# Notes on a Designed Minibinder Against the CdiI C-Terminal Domain-Containing Protein

The binder covered a broad, mixed surface of the target, the CdiI C-terminal domain-containing protein from Chondromyces crocatus. Most of that surface was strands: greasy and aromatic patches beside a charged stretch, with an acidic helix at one edge. Every structure and effect below was computed by a structure prediction model, and none has been confirmed by experiment.

Target sequence: MDFFDIYFLDDFYVAGMEGSYFGEICIGSFREKFALDSLFWSRDRYEEQWIGAARRIMTHDRALMMASICEPTGANFFRWWGFYRAGDLIAVQDQFCPLEELDRPFSLDRPEDSMQERHIISEGGRPISEWFTTVEAIRAFLERRTA
Starting binder sequence: MRERRRRILEAMINQFPPFFDYMGFTDESKEELIDFLLDYDDDDEQRFVERAQEFLEEIYPDDDDFDVDFEENPNLSFLLDLIVDMWKALQYSR

Predicted complex (target, then binder):
């Protein structure tokens, strides 16, 4: 049950349209596909960012793994998997952030500056979906990707 | 808020404009897709997928064996997966 992974799916392409993919995230027994665009970032750039986020959560209480990014000067939104650590437990949420809602410009160097604090109830009073993994699972992920 | 949710859906469609244009979406059918997603109020994914397939059959009415084509047509499969992802963005958004 204590498992984490994130990777590109290569089971689809659209004729005449480059750079549109799905990824999959694995959080314990939870599996979910998510759309991502690699016109601005290459596949390697996403995977590098994911590894960097995994390293960050080993020593910080929040990190994010980018799910969708466009060129910042033309971007309308960012979408990411937000990670919130409390001890050995890590809560993961799928977060969508329109650029008009940011208090300051998004920073590719410190994307976590744009994360809000963890919330478990939305503005409309509904539970926010989240899934749990652990520091140990993230460490195993890092070992698999950096060996 | 419905207005914020509409902006999310518009942003997601605009992330893939060549694909939606390639699939023959017009401004009108993009609006129909947005309204479909905003008006849908069930949180069961399997029921959503079935309803989304019906919606796409309404958009592409010239082939009545759509269910078979979703498994054999990678563009329709990708479109359906995008629609499900848009619905999930609404379910998970703040």
């Amino acid at each position: 049950m204590d498992f984490f992974d994130i990777y590109f799916l290569d089971d689809f392409y659209v004729a005449g349209m480059e750079g549109s993919y799905f990824g999959e995230i694995c959080i314990g027994s939870f599996r979910e596909k998510f759309a991502l665009d690699s016109l601005f970032w290459s596949r390697d750039r996403y995977e590098e960012q994911w590894i960097g986020a995994a390293r960050r959560i080993m020593t910080h209480d929040r990190a994010l793994m980018m799910a969708s990014i466009c060129e910042p000067t033309g971007a309308n939104f960012f979408r990411w998997w937000g990670f919130y650590r409390a001890g050995d437990l890590i809560a993961v949420q799928d977060q969508f952030c329109p650029l008009e809602e940011l208090d300051r410009p998004f920073s590719l160097d410190r994307p976590e500056d744009s994360m809000q604090e963890r919330h478990i109830i939305s503005e409309g009073g509904r539970p926010i979906s989240e899934w749990f993994t652990t520091v140990e699972a993230i460490r195993a992920f890092l070992e698999r990707r950096t060996a | 808020m419905r207005e914020r949710r509409r902006r999310i859906l518009e942003a997601m469609i605009n992330q893939f404009p060549p694909f939606f244009d390639y699939m023959g979406f017009t401004d009108e059918s993009k609006e129909e897709l947005i309204d479909f997603l905003l008006d849908y109020d069930d949180d069961d994914e399997q029921r959503f997928v079935e309803r989304a397939q019906e919606f796409l059959e309404e958009i592409y009415p010239d082939d009545d064996d759509f269910d078979v084509d979703f498994e054999e047509n990678p563009n329709l499969s990708f479109l359906l997966d995008l629609i499900v992802d848009m619905w999930k963005a609404l379910q998970y958004s703040r």

The target's greasy patch included Phe12, Val14, Met17 and Phe22, its charged stretch Glu32, Lys33, Arg79 and Asp94, and its acidic helix Glu100 and Glu101. The binder met these mainly with helices 1, 2 and 5. Below, the baseline is the best design so far, at first the starting binder. A candidate replaced it only if predicted to bind better.

1. The candidate with Ile8 to Met (helix 1) and Tyr22 to Phe (helix 2) was predicted to bind the target just as the baseline did, so the baseline stayed. Binder Ile8 had rested on target Phe96, and Met8 did the same. Tyr22 had lain against target Val14, while Phe22 only grazed Ala15. The tyrosine hydroxyl had made no hydrogen bond to the target, which may be why its loss cost little.

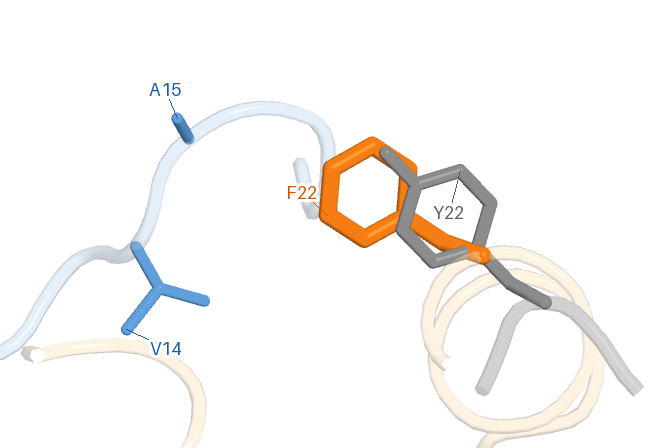
Close-up of Tyr22 to Phe near target Val14 and Ala15, with the old side chain in gray, the new one in orange and the target's residues in blue. Each close-up shows one of several predicted models, with close polar atoms joined by dashes; the description keeps to bonds found in a majority of the models.

2. For Phe16 to Trp, in the loop after helix 1, the model's output was unaltered binding, and the baseline stayed. Phe16 had touched target Ser20. The larger Trp16 also reached Met17, Ala35 and Leu36, but binder Gln15 lost its contact with target Asp37. That loss may have offset the wider reach.

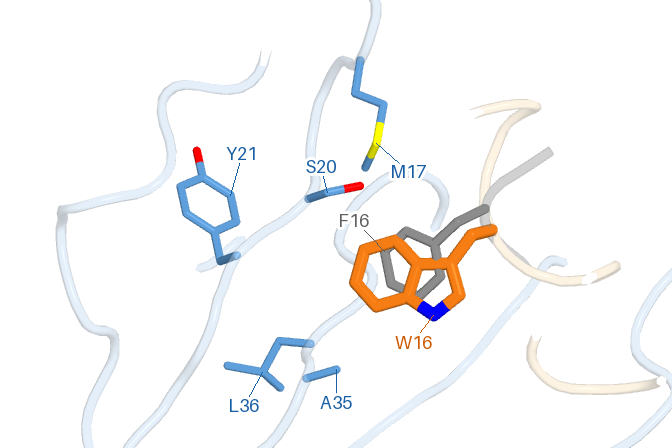
Close-up of Phe16 to Trp, with target Met17, Ser20, Tyr21, Ala35 and Leu36.

3. With Asp81 to Met and Tyr92 to Arg, both in helix 5, the binder was predicted likely to be much tighter than the baseline, and this candidate became the new baseline. Asp81 had paired with target Lys33 and touched Phe22; Met81 packed against both. Tyr92 had hydrogen-bonded to target Glu32, whereas Arg92 formed salt bridges with Glu32 and Asp94, despite sitting near Arg79. A positive side chain plausibly suits those two acids, but the substitutions came together and neither can claim the gain.

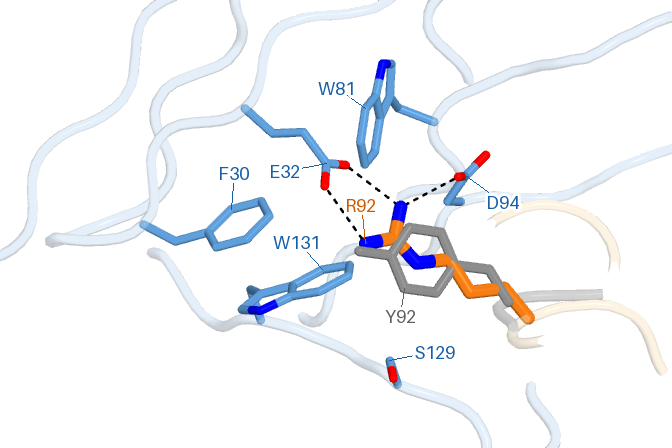
Close-up of Tyr92 to Arg, with target Phe30, Glu32, Trp81, Asp94, Ser129 and Trp131.

4. Carrying Tyr22 to Lys (helix 2) with Phe78 to Ile and Lys88 to Glu (helix 5), the binder was expected to attach far less firmly, and the baseline stayed. Lys88 had formed a salt bridge with target Glu32; Glu88 set acid beside acid, a likely source of repulsion. Ile78 kept Val14 and Phe22 but lost Met17, and Lys22 only brushed Val14 and Ala15. The three effects cannot be separated.

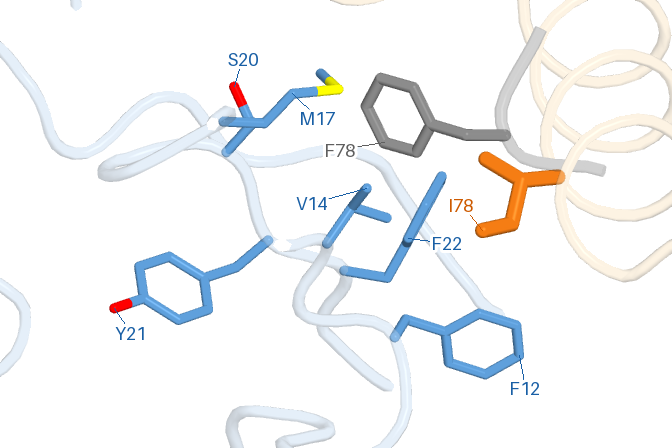
Close-up of Phe78 to Ile, with target Phe12, Val14, Met17, Ser20, Tyr21 and Phe22.

5. The candidate with Lys88 to Arg alone, in helix 5, was predicted to bind the target more avidly than the baseline, and it became the new baseline. Both side chains packed on target Glu32 and paired with its charge. Arg88 added a hydrogen bond to the backbone of Lys33. Arginine keeps the positive charge and offers more hydrogen-bonding groups, which probably explains the gain.

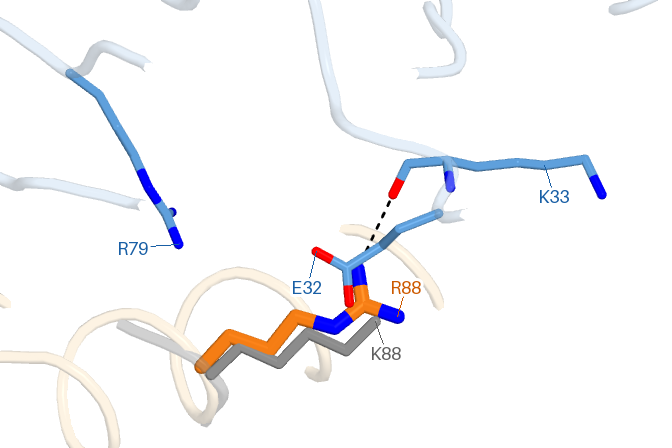
Close-up of Lys88 to Arg, with target Glu32, Lys33 and Arg79.

6. For Ile8 to Arg (helix 1) with Asn75 to His and Arg92 to Tyr (helix 5), the model's output was impaired binding, and the baseline stayed. Arg8 still lay on target Phe96. His75 packed on Val14 but lost the hydrogen bond Asn75 had made to the backbone of Ala15. Tyr92 gave up the salt bridges to Glu32 and Asp94, settling by Ser122 with backbone hydrogen bonds to Ser129. Binder Arg94 picked up a salt bridge to Glu32. The lost charge pairing may have contributed, though no substitution was isolated.

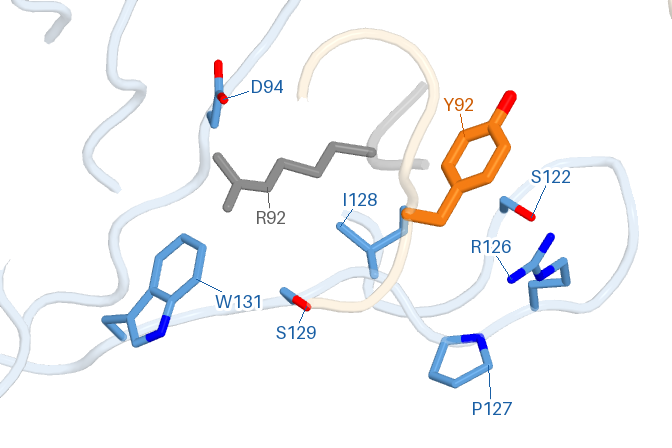
Close-up of Arg92 to Tyr, with target Asp94, Ser122, Arg126, Pro127, Ile128, Ser129 and Trp131.

7. With Phe19 to Leu and Tyr22 to Arg (helix 2) and Ala89 to Glu (helix 5), the binder was predicted likely to be far looser than the baseline, which stayed. Phe19 had packed on target Val14 and Met17, Tyr22 on Ala15, and Ala89 had sat lightly near Arg79 and Phe96. The model could not place any of the three new side chains reliably, so the contacts do not show which one did the harm.

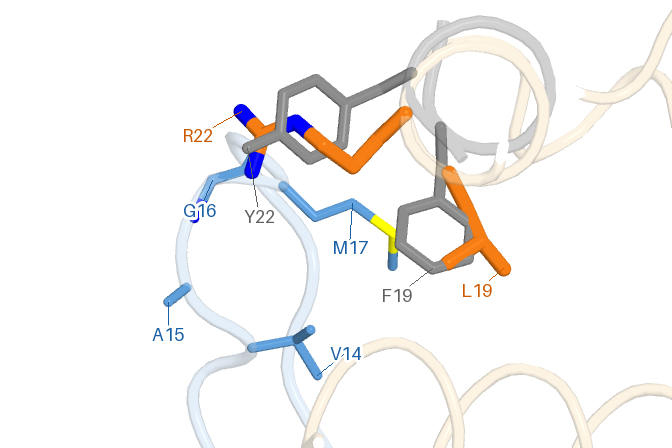
Close-up of Phe19 to Leu and Tyr22 to Arg, with target Val14, Ala15, Gly16 and Met17.

8. Carrying Arg4 to Leu (helix 1) with Phe78 to Met and Leu82 to Phe (helix 5), the binder was expected to attach less firmly, and the baseline stayed. Arg4 had formed a salt bridge with target Glu101, which uncharged Leu4 could not replace; that may account for part of the loss. Met78 kept Phe12, Val14 and Phe22, and Phe82 gained packing on Phe22 and Ala35. Greasy contact therefore largely survived, but the substitutions remain entangled.

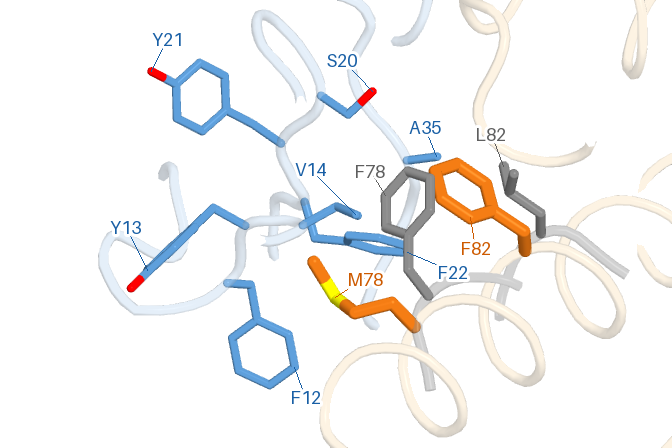
Close-up of Phe78 to Met and Leu82 to Phe, with target Phe12, Tyr13, Val14, Ser20, Tyr21, Phe22 and Ala35.

9. The candidate with Met12 to Phe (helix 1), Asp85 to Trp and Arg88 to Asp (both helix 5) was predicted to bind the target far less avidly than the baseline, which stayed. Phe12 packed on target Phe77 and Phe96. Trp85 packed on Phe34, Ala35 and Arg79 but lost Asp85's salt bridge to Arg79. Asp88 took up a salt bridge with Arg79, yet lost Glu32 and sat near acidic Asp94. The whole binder also shifted on the target. Disrupted charge pairing is a likely factor, not a proven one.

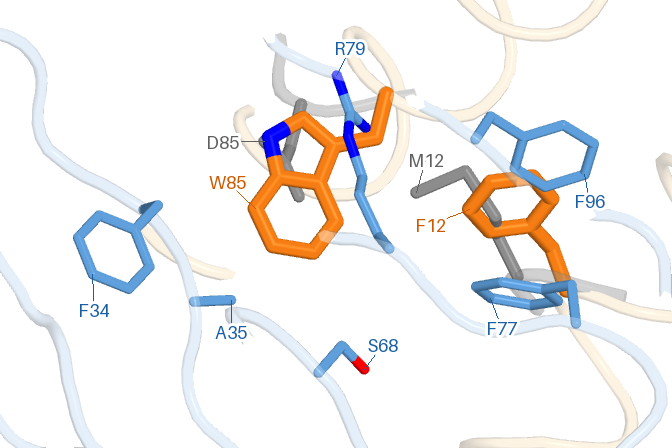
Close-up of Met12 to Phe and Asp85 to Trp, with target Phe34, Ala35, Ser68, Phe77, Arg79 and Phe96.

10. For Glu45 to Arg (helix 4) with Ala89 to Gly (helix 5), the model's output was severely impaired binding, and the baseline stayed. Glu45 had sat near target Glu32, like charge by like charge, so arginine might have seemed an improvement. Instead Arg45 hardly met Glu32, the binder shifted, Arg92 lost its salt bridge to Glu32, and Arg88 lost its hydrogen bond to the backbone of Lys33. The contacts show what was lost, but not why.

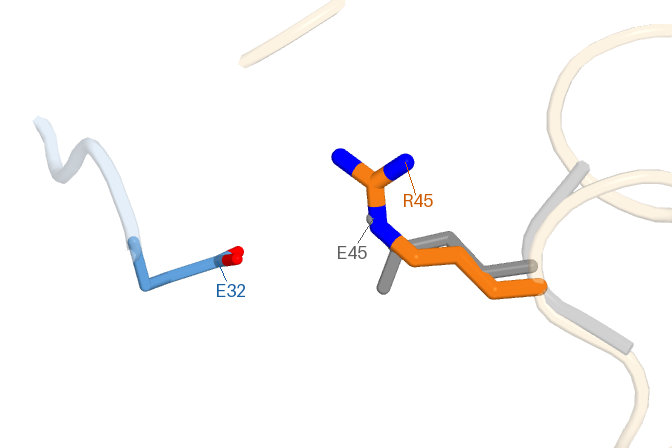
Close-up of Glu45 to Arg, with target Glu32.

11. With Gln15 to Met, in helix 1, the binder was predicted likely to be on par with the baseline, which stayed. Gln15 had hydrogen-bonded to target Ser68 and packed on Cys70 and Phe77; Met15 packed on Ser68 alone. Binder Phe16 gained contact with Ala35 and Leu36, which may have compensated.

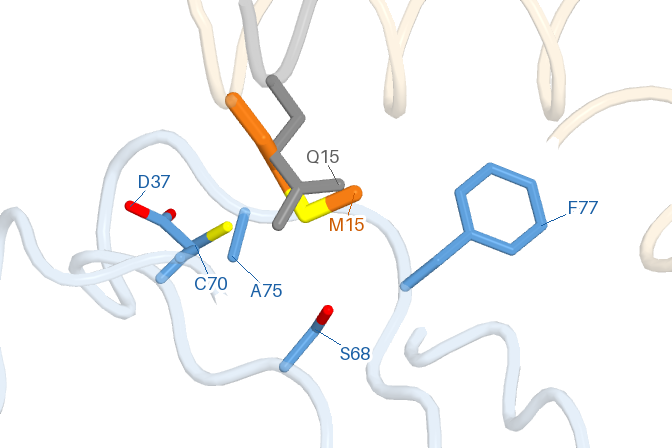
Close-up of Gln15 to Met, with target Asp37, Ser68, Cys70, Ala75 and Phe77.

12. Carrying Ile8 to Thr (helix 1), Tyr22 to His (helix 2) and Ala89 to Gly (helix 5), the binder was expected to attach with equal firmness, and the baseline stayed. Thr8 still touched target Phe96, His22 moved from Ala15 to Met17, and Gly89 stayed at the edge of Arg79. Contact was mostly preserved, which fits the level result.

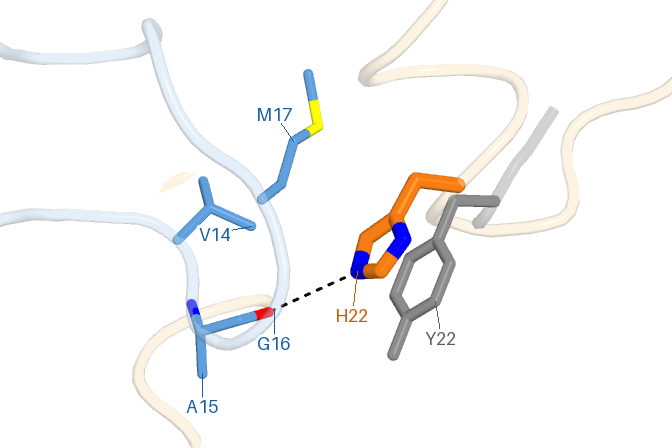
Close-up of Tyr22 to His, with target Val14, Ala15, Gly16 and Met17.

13. The candidate with Arg7 to Lys, in helix 1, was predicted to bind the target just as the baseline did, and the baseline stayed. Both side chains formed a salt bridge with target Glu100. Keeping the positive charge was probably enough here.

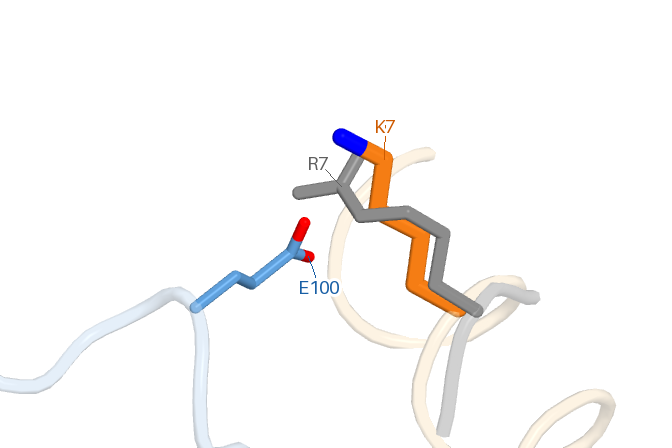
Close-up of Arg7 to Lys, with target Glu100.

14. For Ile8 to Met (helix 1), Phe16 to Trp (loop) and Ser77 to Tyr (helix 5), the model's output was improved binding, and this candidate became the new baseline. Met8 kept target Phe96. Trp16 held Asp37, which Phe16 had touched, and added Ser20, Ala35 and Leu36. Tyr77 packed on Phe12, as Ser77 had, but with a larger, aromatic side chain. Added contact area may underlie the gain, though the three substitutions cannot be ranked.

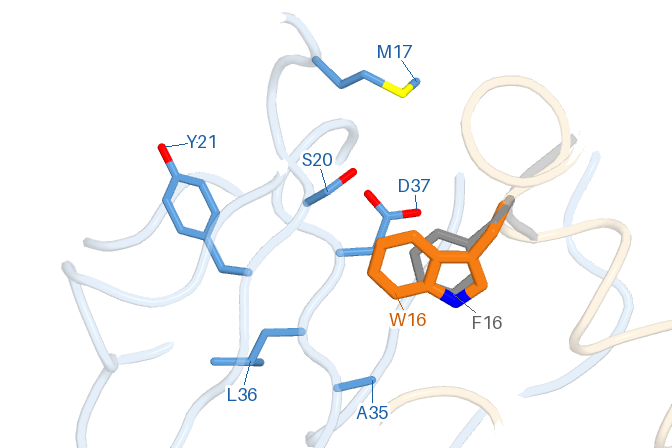
Close-up of Phe16 to Trp, with target Met17, Ser20, Tyr21, Ala35, Leu36 and Asp37.

15. With Tyr22 to Phe (helix 2) and Ser93 to Asn (the loop after helix 5), the binder was predicted likely to be on par with the baseline, which stayed. Phe22 packed on target Val14, Gly16 and Met17, where Tyr22 had only skimmed Ala15 and Met17. Asn93 gained hydrogen bonds to the backbone of Asp94 and Phe96. The contacts do not explain why these additions brought no predicted benefit.

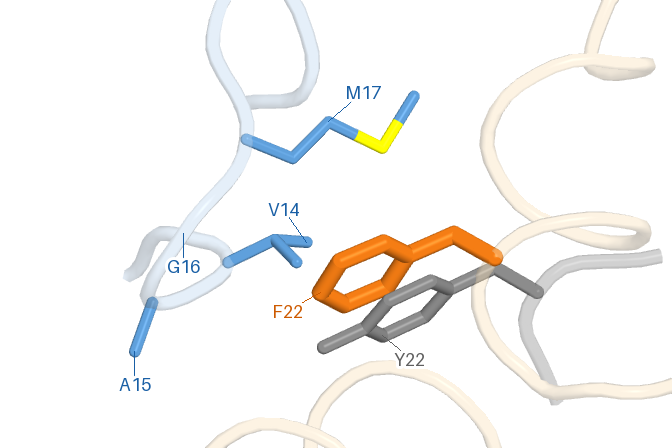
Close-up of Tyr22 to Phe, with target Val14, Ala15, Gly16 and Met17.

The best design overall was candidate 14. It differed from the starting binder by Ile8 to Met, Phe16 to Trp, Ser77 to Tyr, Asp81 to Met, Lys88 to Arg and Tyr92 to Arg, and was predicted to bind far more tightly.

Final binder sequence: MRERRRRMLEAMINQWPPFFDYMGFTDESKEELIDFLLDYDDDDEQRFVERAQEFLEEIYPDDDDFDVDFEENPNLYFLLMLIVDMWRALQRSR

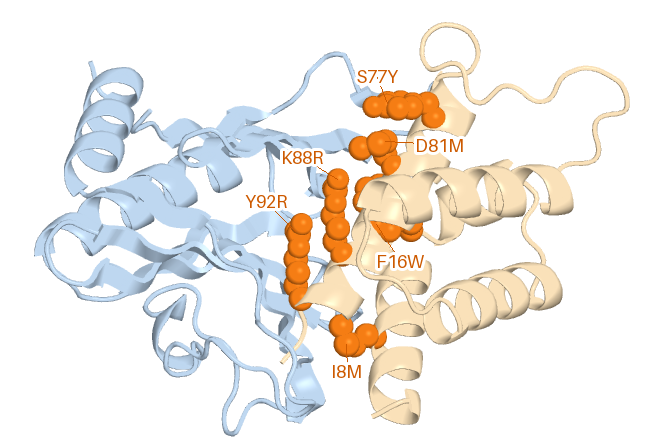
The whole final complex, with the target in pale blue, the binder in pale orange and the side chains that differ from the start as orange spheres.

What this target wants from a binder, as far as the predictions go, was charge matched to charge beside well-filled greasy patches. The clearest lesson was at binder position 88, where arginine, tested alone, was favored over lysine against target Glu32; acids there appeared only in much weaker combinations. Arginine at 92 was also favored, facing Glu32 and Asp94, though never tested alone. Position 7 accepted either basic residue opposite Glu100, and a basic residue at 4 looked sensible opposite Glu101. Asp85 was best kept for Arg79.

On the greasy side, the predictions favored keeping Phe19 and Phe78 against Val14 and Phe22 and their neighbors, with methionine at 81. Tryptophan at 16 was neutral alone but part of a winning combination, as was tyrosine at 77. Positions 8, 15 and 22 were more forgiving: 8 took methionine or threonine, 15 took methionine, and 22 took phenylalanine or histidine, without predicted loss. Lysine or arginine at 22, glutamate at 89 and arginine at 45 were best avoided, with the caution that each was seen only alongside other substitutions.